An arginine on a helix of the target, an anti-sigma factor antagonist from Chloroflexota, sat at the heart of the site, where the first and second helices of an 86-residue minibinder both reached it. All the structures and binding outcomes that follow were computed, and none was measured.

The target sequence: MAESIVNIEVEDLKRVELVKVNGRIDSSNAAEFDNVLKEVVGRKHNVVLEMSGVDYISSAGLRAMIALLRECKKHKGNVRLANPSERVVEVLALAGLDSLFDVYDSEAAAVGSF

The starting binder: SPNLTPQDLKNLAKAQEIIRDDVEDVMELYAKQGDPAEIVFAKLEGFRGLLLQIAKDEYPDVYDELKEMINKMIDKAIQEVKEAAQ

Predicted complex (target, then binder):
Amino acid sequence: MAESIVNIEVEDLKRVELVKVNGRIDSSNAAEFDNVLKEVVGRKHNVVLEMSGVDYISSAGLRAMIALLRECKKHKGNVRLANPSERVVEVLALAGLDSLFDVYDSEAAAVGSF
Amino acid sequence: SPNLTPQDLKNLAKAQEIIRDDVEDVMELYAKQGDPAEIVFAKLEGFRGLLLQIAKDEYPDVYDELKEMINKMIDKAIQEVKEAAQ
Repeated sequence: MAESIVNIEVEDLKRVELVKVNGRIDSSNAAEFDNVLKEVVGRKHNVVLEMSGVDYISSAGLRAMIALLRECKKHKGNVRLANPSERVVEVLALAGLDSLFDVYDSEAAAVGSF
Repeated sequence: SPNLTPQDLKNLAKAQEIIRDDVEDVMELYAKQGDPAEIVFAKLEGFRGLLLQIAKDEYPDVYDELKEMINKMIDKAIQEVKEAAQ
């Protein structure tokens, strides 16, 4: 059985949806990740992805992040990234996506940016 | 198109709509960045790679059709950036 467990915790704050992701986002769980993000964006359009616990993200995971950003931007919101690893930032850069997401070095700073 | 099953055609249409929307949205976001054209070209090549990998992984039965569309759309986007830099 593939080791593809991801933990996704959502906090519905006053102005922001805070999504904390831990583990690996790969092809086996990318649909679950995408579904959670779709539920989140249905509630609010200011989203923080806290990614300090993310040690790998696949192309399908990146696609889910693009979809989230698109939906937020349509409603004049945004997506902020808190604590992505150097590995995750590198993967975003290789995919041409790094400048599309503002990155913060703390959860508090990302939430406060809204 | 020959040899595509009804399910392949449904998957192709869905993927094409998603890819078209993604390219349009990403191009709008890149335009807001104000990067030099050569930087935008590099970002578009990275994005091409991402879209091709998604097509391969999620839509293997229509990958050839999606690859052709993706390359055409990214090449067009590059041309549009070149024209805007005139």

That arginine was Arg63, and the binder's Ile18, Asp22 and Ile54 lay against it, with Asp22 forming a salt bridge. Further along the binder's first helix, Asp25 paired with target Arg70, while Leu29 and Tyr30 leaned on target Leu100. The second helix ran past the target's Gly96, Ala95, Leu62 and Ser59. Each mutant was made from, and compared with, the best design at that point, called the parent.

The isoleucine 54 to tyrosine mutant was predicted to bind far more avidly than the starting design. On the second helix, isoleucine had rested against target Ser59 and Arg63. Tyrosine kept both, reached Ala60 and added a backbone hydrogen bond to Ser59, so the larger ring probably covered this surface better. Elsewhere, binder Glu28 gained a salt bridge to target Arg70, and binder Glu58 a hydrogen bond to target Ser27. This mutant became the parent.

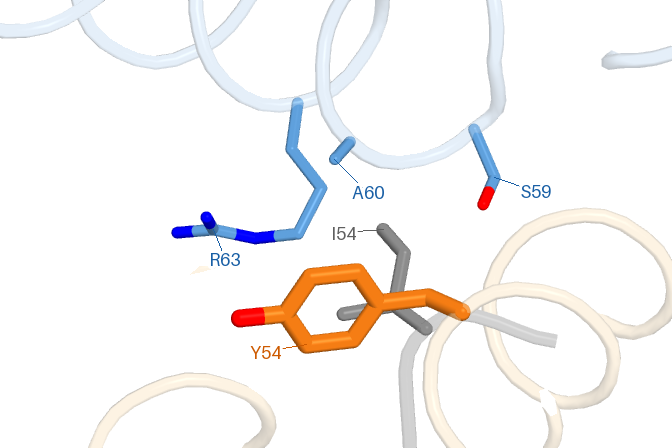
Isoleucine 54 to tyrosine beside target Ser59, Ala60 and Arg63, with the old side chain gray, the new one orange and target residues blue. Throughout, dashed lines are the polar contacts of just the one model drawn; a bond that most other predictions lack is treated as absent in the text.

Glutamate 28 to asparagine, together with glutamate 58 to aspartate, appeared detrimental to predicted binding. The neutral Asn28, on the first helix, gave up the salt bridge to target Arg70. Asp58, on the second, still hydrogen bonded to target Ser27 but no longer touched Ala60. Lost charge or shorter reach could have been responsible, and the parent was kept.

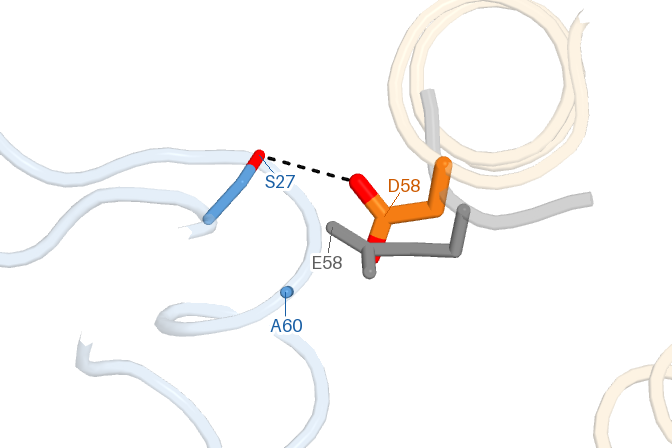
Glutamate 58 to aspartate, with target Ser27 and Ala60.

The mutant combining leucine 29 to glutamine with leucine 50 to methionine performed better than the parent in the prediction. Gln29 stayed on target Leu100 but let go of Leu69, while Met50 met target Ser59, Leu62 and Ala95 just as leucine had. Binder Phe47 gained contact with target Leu97, and binder Glu28 lost its salt bridge. Flexible methionine may have let the second helix settle more snugly, though neither edit was tested alone. Both were carried forward.

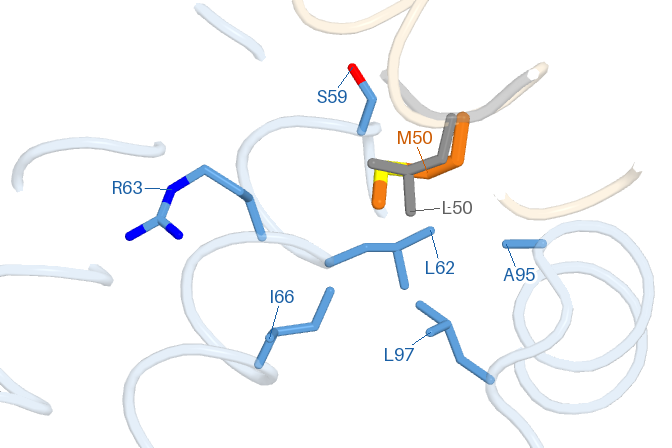
Leucine 50 to methionine among target Ser59, Leu62, Ala95 and Leu97.

Relative to the parent, glycine 46 to isoleucine was expected to bind far worse. Gly46, on the second helix, had only grazed target Leu94, Ala95 and Gly96. The mutant could not be placed reliably on the target, so there were no new contacts to read, but a branched side chain plausibly had too little room there. The edit was dropped.

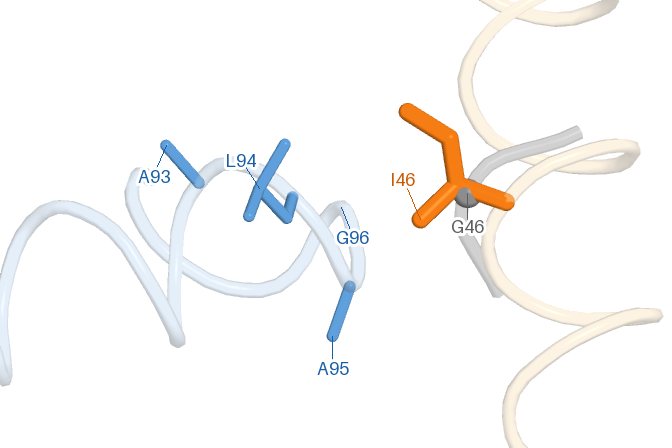
Glycine 46 to isoleucine near target Leu94, Ala95 and Gly96.

Predicted affinity went down for glycine 46 to serine paired with glutamate 58 to isoleucine. Ser46 pressed on target Ala95, and the nearby binder Lys43 came away from target Gly96. Ile58 lay against target Ser27 and Ala60 but could not supply glutamate's hydrogen bond. Either crowding or the missing polar contact might explain the decline, and neither edit was retained.

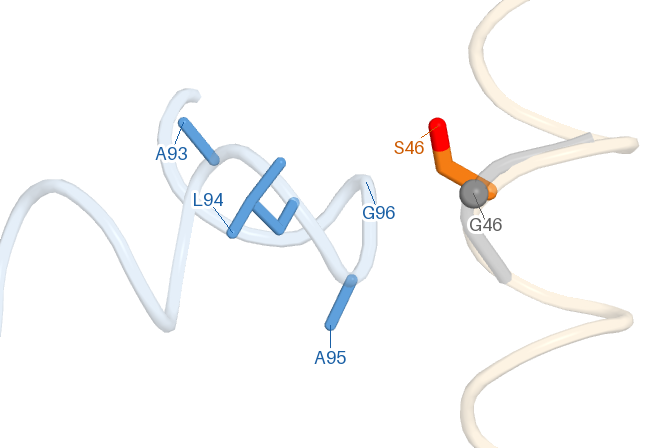
Glycine 46 to serine, with the target stretch from Ala93 to Gly96.

The glycine 46 to methionine mutant was predicted to bind far less avidly than the parent, which stayed in place. Methionine did make contact with target Leu94, Ala95 and Gly96, but binder Lys43 again lost its contact with Gly96. The likely reading is that glycine allowed a close approach, and a side chain wedged into that gap cost more than its own contacts returned.

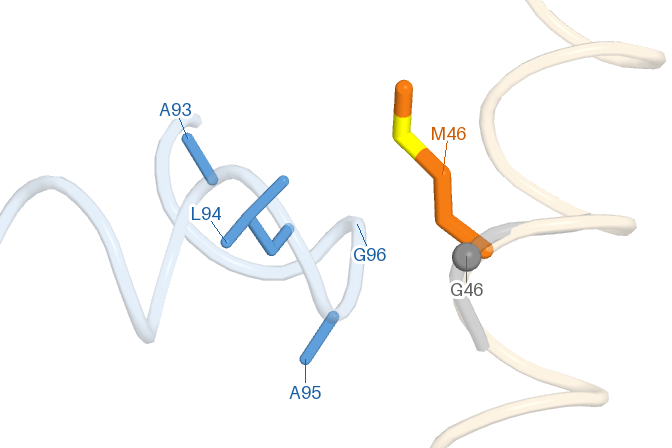
Glycine 46 to methionine beside target Leu94, Ala95 and Gly96.

Aspartate 25 to phenylalanine appeared beneficial to modelled binding. On the first helix, aspartate had engaged only target Arg70. The ring gave up that salt bridge but spread across target Ile66, Leu69, Arg70 and Lys73, while binder Asp22 took over the pairing with Arg70. Arginine and lysine have long hydrocarbon stems, so this patch was probably greasier than its charges suggested. The mutant became the new parent.

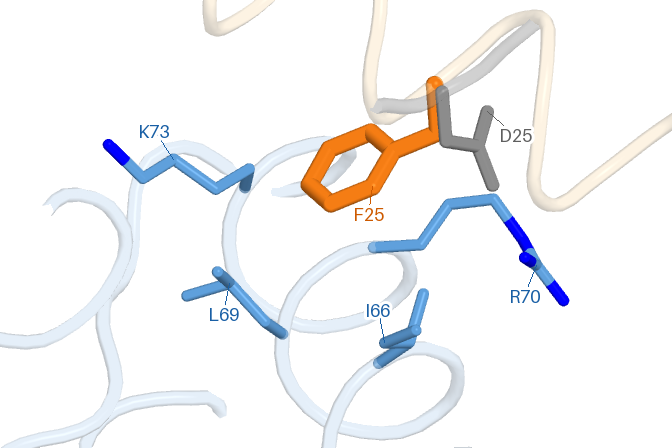
Aspartate 25 to phenylalanine, with target Ile66, Leu69, Arg70 and Lys73.

With aspartate 22 to tyrosine and phenylalanine 25 to leucine, the binder performed far worse than the parent in the calculation. Tyr22 hydrogen bonded to target Arg63 and touched Ile66 and Ala67, but the salt bridges to Arg63 and Arg70 were gone. The smaller Leu25 reached only target Leu69 and Arg70, and binder Gln33 lost its hydrogen bonds to target Ser99. Both charge pairing and coverage seemed to suffer, and the pair was discarded.

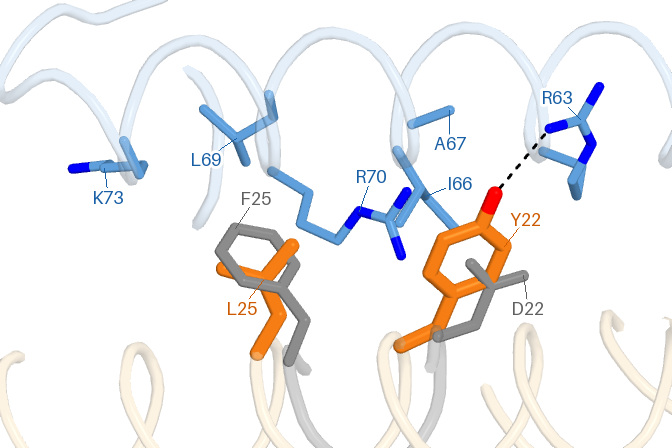
Aspartate 22 to tyrosine and phenylalanine 25 to leucine, with target Arg63, Ile66, Leu69 and Arg70.

Compared with the parent, aspartate 22 to lysine plus glutamine 53 to valine was expected to bind far worse. Neither new residue held a lasting contact, whereas Asp22 had bridged target Arg63 and Arg70 and Gln53 had touched target Ser59. Lysine would probably be repelled by those arginines, although the valine's share of the loss could not be separated. The parent was unchanged.

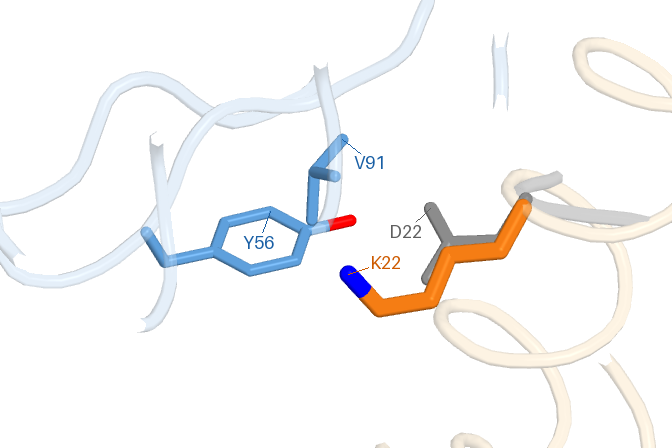
Aspartate 22 to lysine, with the old binder laid onto the new pose and target Tyr56 and Val91 drawn.

Predicted affinity for glutamine 53 to asparagine stayed about the same. The shorter amide, on the second helix, merely brushed target Ser59, and the backbone hydrogen bond to that serine passed from binder Tyr54 to Met50. Glutamine's contact thus seemed to matter little, but with nothing gained, the parent stood.

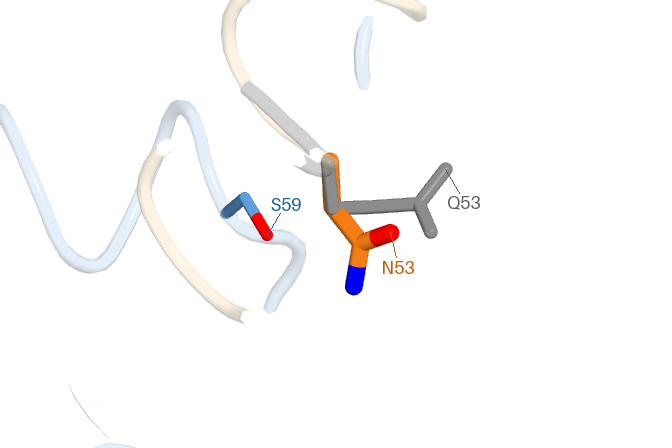
Glutamine 53 to asparagine next to target Ser59.

The mutant carrying aspartate 22 to tryptophan and phenylalanine 25 to glutamine was computed to bind far less avidly than the parent. Trp22 lay on target Arg63 and Ile66 with no charge to offer. Gln25 hydrogen bonded to the backbone of target Ile66 and touched Arg70, but left Leu69 and Lys73. A new salt bridge from binder Asp21 to target Arg70 apparently could not compensate, and both edits were set aside.

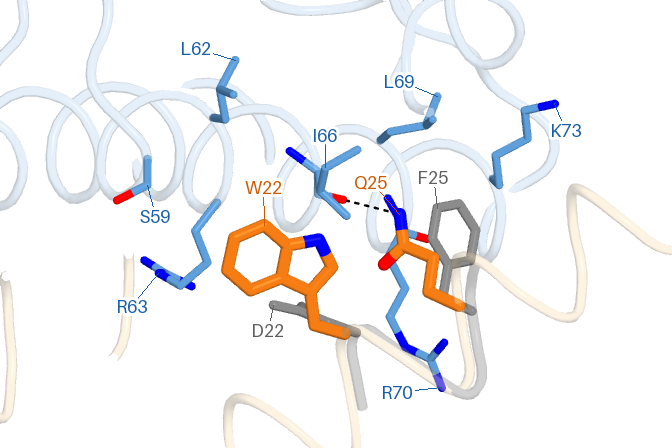
Aspartate 22 to tryptophan and phenylalanine 25 to glutamine, with target Arg63, Ile66, Arg70 and Lys73.

Tyrosine 30 to valine with lysine 43 to tyrosine appeared highly detrimental to predicted binding. Val30 still touched target Leu100 but lacked the hydroxyl that had bonded to the Gly96 backbone. Tyr43 found no stable partner, where lysine had lain on target Gly96 and hydrogen bonded to Ser99. The binder shifted, bringing its Lys56 near the like charge of target Arg87, which suggests that the lost bonds had helped hold it in register. The parent was kept.

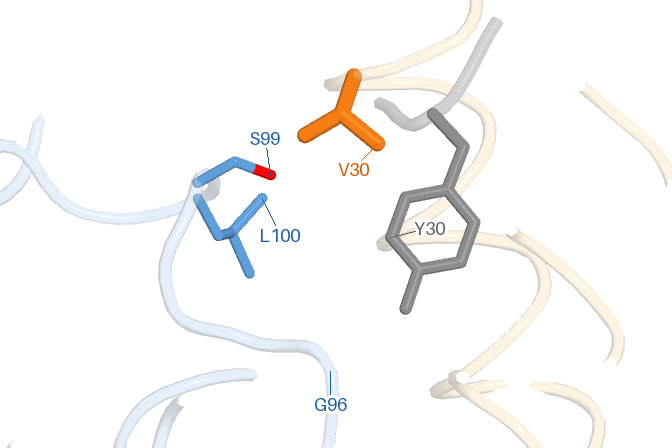
Tyrosine 30 to valine near target Gly96, Ser99 and Leu100.

Valine 26 to phenylalanine, combined with phenylalanine 47 to valine, performed worse than the parent in the model. The swap moved a ring from the second helix to the first. Phe26 kept target Ile66 and added Leu97 and Leu100, while Val47 retained the main-chain hydrogen bond to target Ala95 but lost Leu97. Binder Asp22, Phe25 and Met50 each surrendered some packing, so the relocated bulk may have disturbed its neighbours. The swap was not adopted.

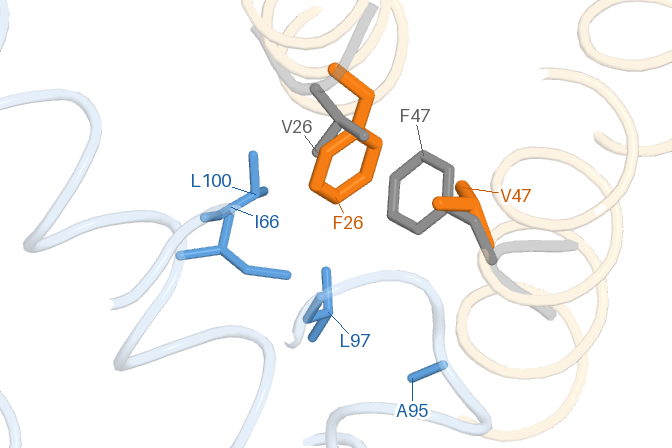
Valine 26 to phenylalanine and phenylalanine 47 to valine, with target Ile66, Ala95, Leu97 and Leu100.

Relative to the parent, glycine 46 to methionine with tyrosine 54 to glutamine was predicted to bind far worse. Met46 again met target Leu94, Ala95 and Gly96. Gln54 held target Arg63 but released Ser59 and Ala60, and binder Asp22 lost its salt bridge to Arg63. Because the methionine alone had already caused a large drop, the cost of the glutamine remained uncertain. Neither edit went forward.

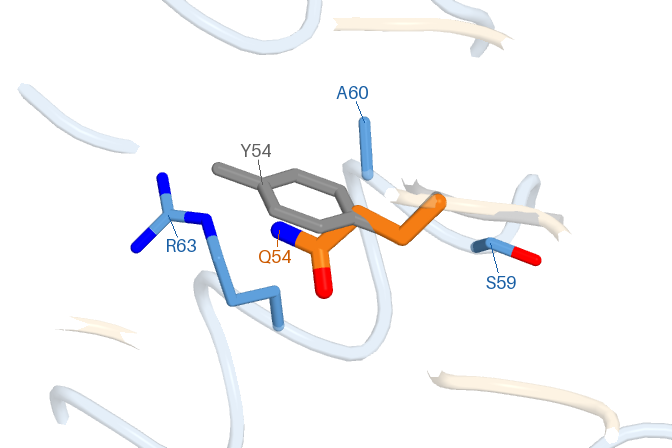
Tyrosine 54 to glutamine beside target Ser59, Ala60 and Arg63.

Computed affinity for glutamine 7 to glutamate was essentially unchanged. This position, early in the first helix, had no persistent contact with the target in either form, so the added charge presumably had nothing to act on. The parent remained.

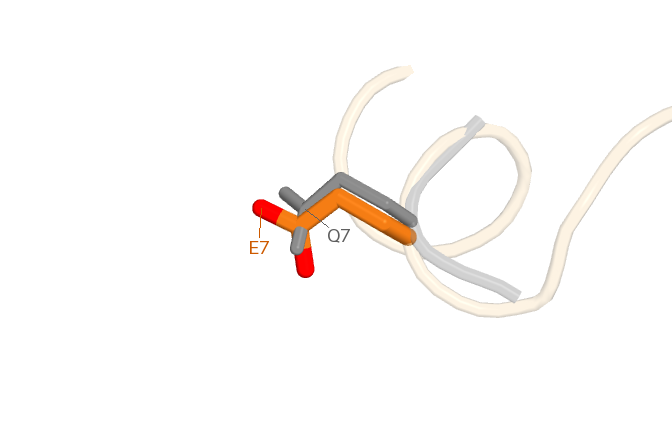
Glutamine 7 to glutamate, with no target residue close enough to draw.

The alanine 77 to asparagine mutant was expected to bind much as the parent did. The residue sat on the binder's third helix, and neither side chain engaged the target. The edit was left behind.

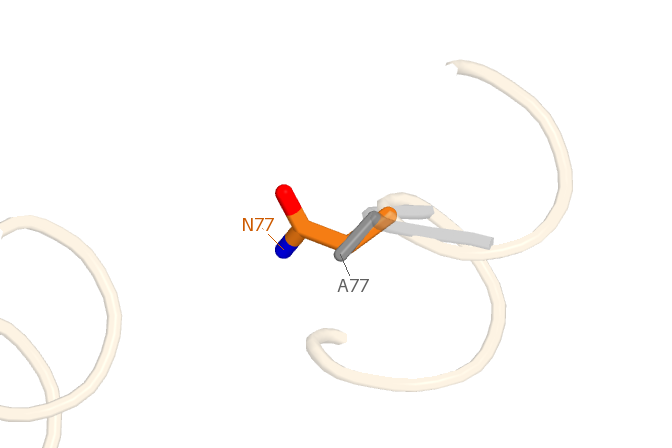
Alanine 77 to asparagine, with no target residue within drawing range.

Phenylalanine 25 to asparagine appeared detrimental to modelled binding. Asn25 hydrogen bonded to the backbone of target Ile66 and touched Arg70, but no longer covered Leu69 or Lys73. Target Arg70 also switched its salt bridge from binder Asp22 to Asp21. As a lone edit, this supported the view that a broad nonpolar face suited the patch better than a small polar group. Phe25 stayed.

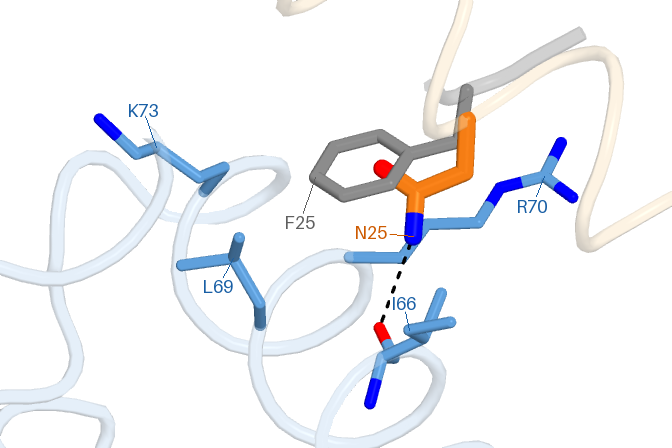
Phenylalanine 25 to asparagine, with target Ile66, Leu69, Arg70 and Lys73.

Isoleucine 18 to aspartate performed on par with the parent in the prediction. On the first helix, Asp18 kept isoleucine's contact with target Arg63 and added a salt bridge. That arginine was already paired with binder Asp22, so another carboxylate may have earned little beyond the cost of shedding its water. The parent was retained.

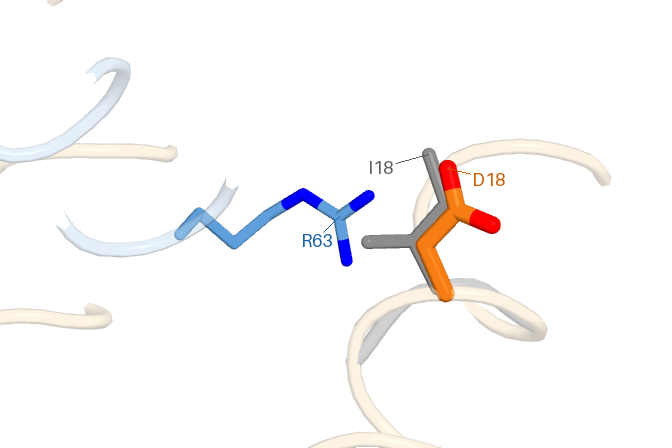
Isoleucine 18 to aspartate next to target Arg63.

The best design overall carried isoleucine 54 to tyrosine, leucine 29 to glutamine, leucine 50 to methionine and aspartate 25 to phenylalanine. It was predicted to bind far better than the start, and its interface was modelled with confidence.

Its sequence: SPNLTPQDLKNLAKAQEIIRDDVEFVMEQYAKQGDPAEIVFAKLEGFRGMLLQYAKDEYPDVYDELKEMINKMIDKAIQEVKEAAQ

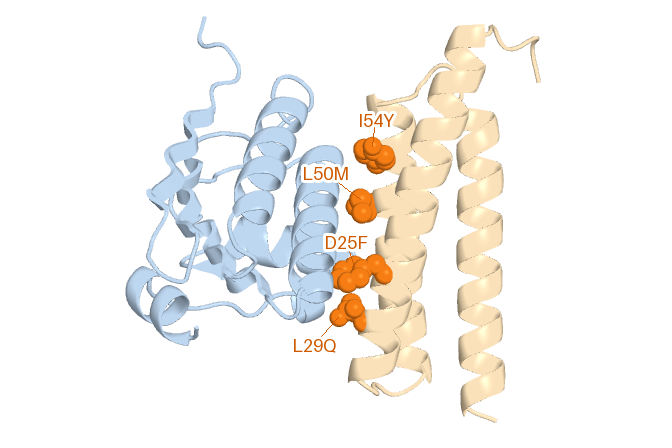
The whole final complex, with the target pale blue, the binder pale orange and the side chains that differ from the start as orange spheres.

Against this target, the predictions favored aromatic rings toward either end of the helix bearing Arg63: binder Tyr54 over target Ser59, Ala60 and Arg63, and binder Phe25 over target Ile66, Leu69, Arg70 and Lys73. Between them they favored an acid, binder Asp22, bridging the arginines, although its replacements always came with another edit. Binder Met50 and Gln29 were favored as a pair. Paired edits likewise argued for keeping the binder's small Val26 with its aromatic Phe47, and the hydrogen bonds from its Tyr30, Lys43 and Glu58 to target Gly96, Ser99 and Ser27, respectively.

The clearest thing to avoid was bulk at binder position 46, where glycine faced the target's Leu94 to Gly96. Small or polar residues at binder position 25 were also disfavored, as were mutants with a positive or aromatic residue at 22. An extra salt bridge at 18, a shorter amide at 53 and the edits away from the interface left predicted binding about where it was.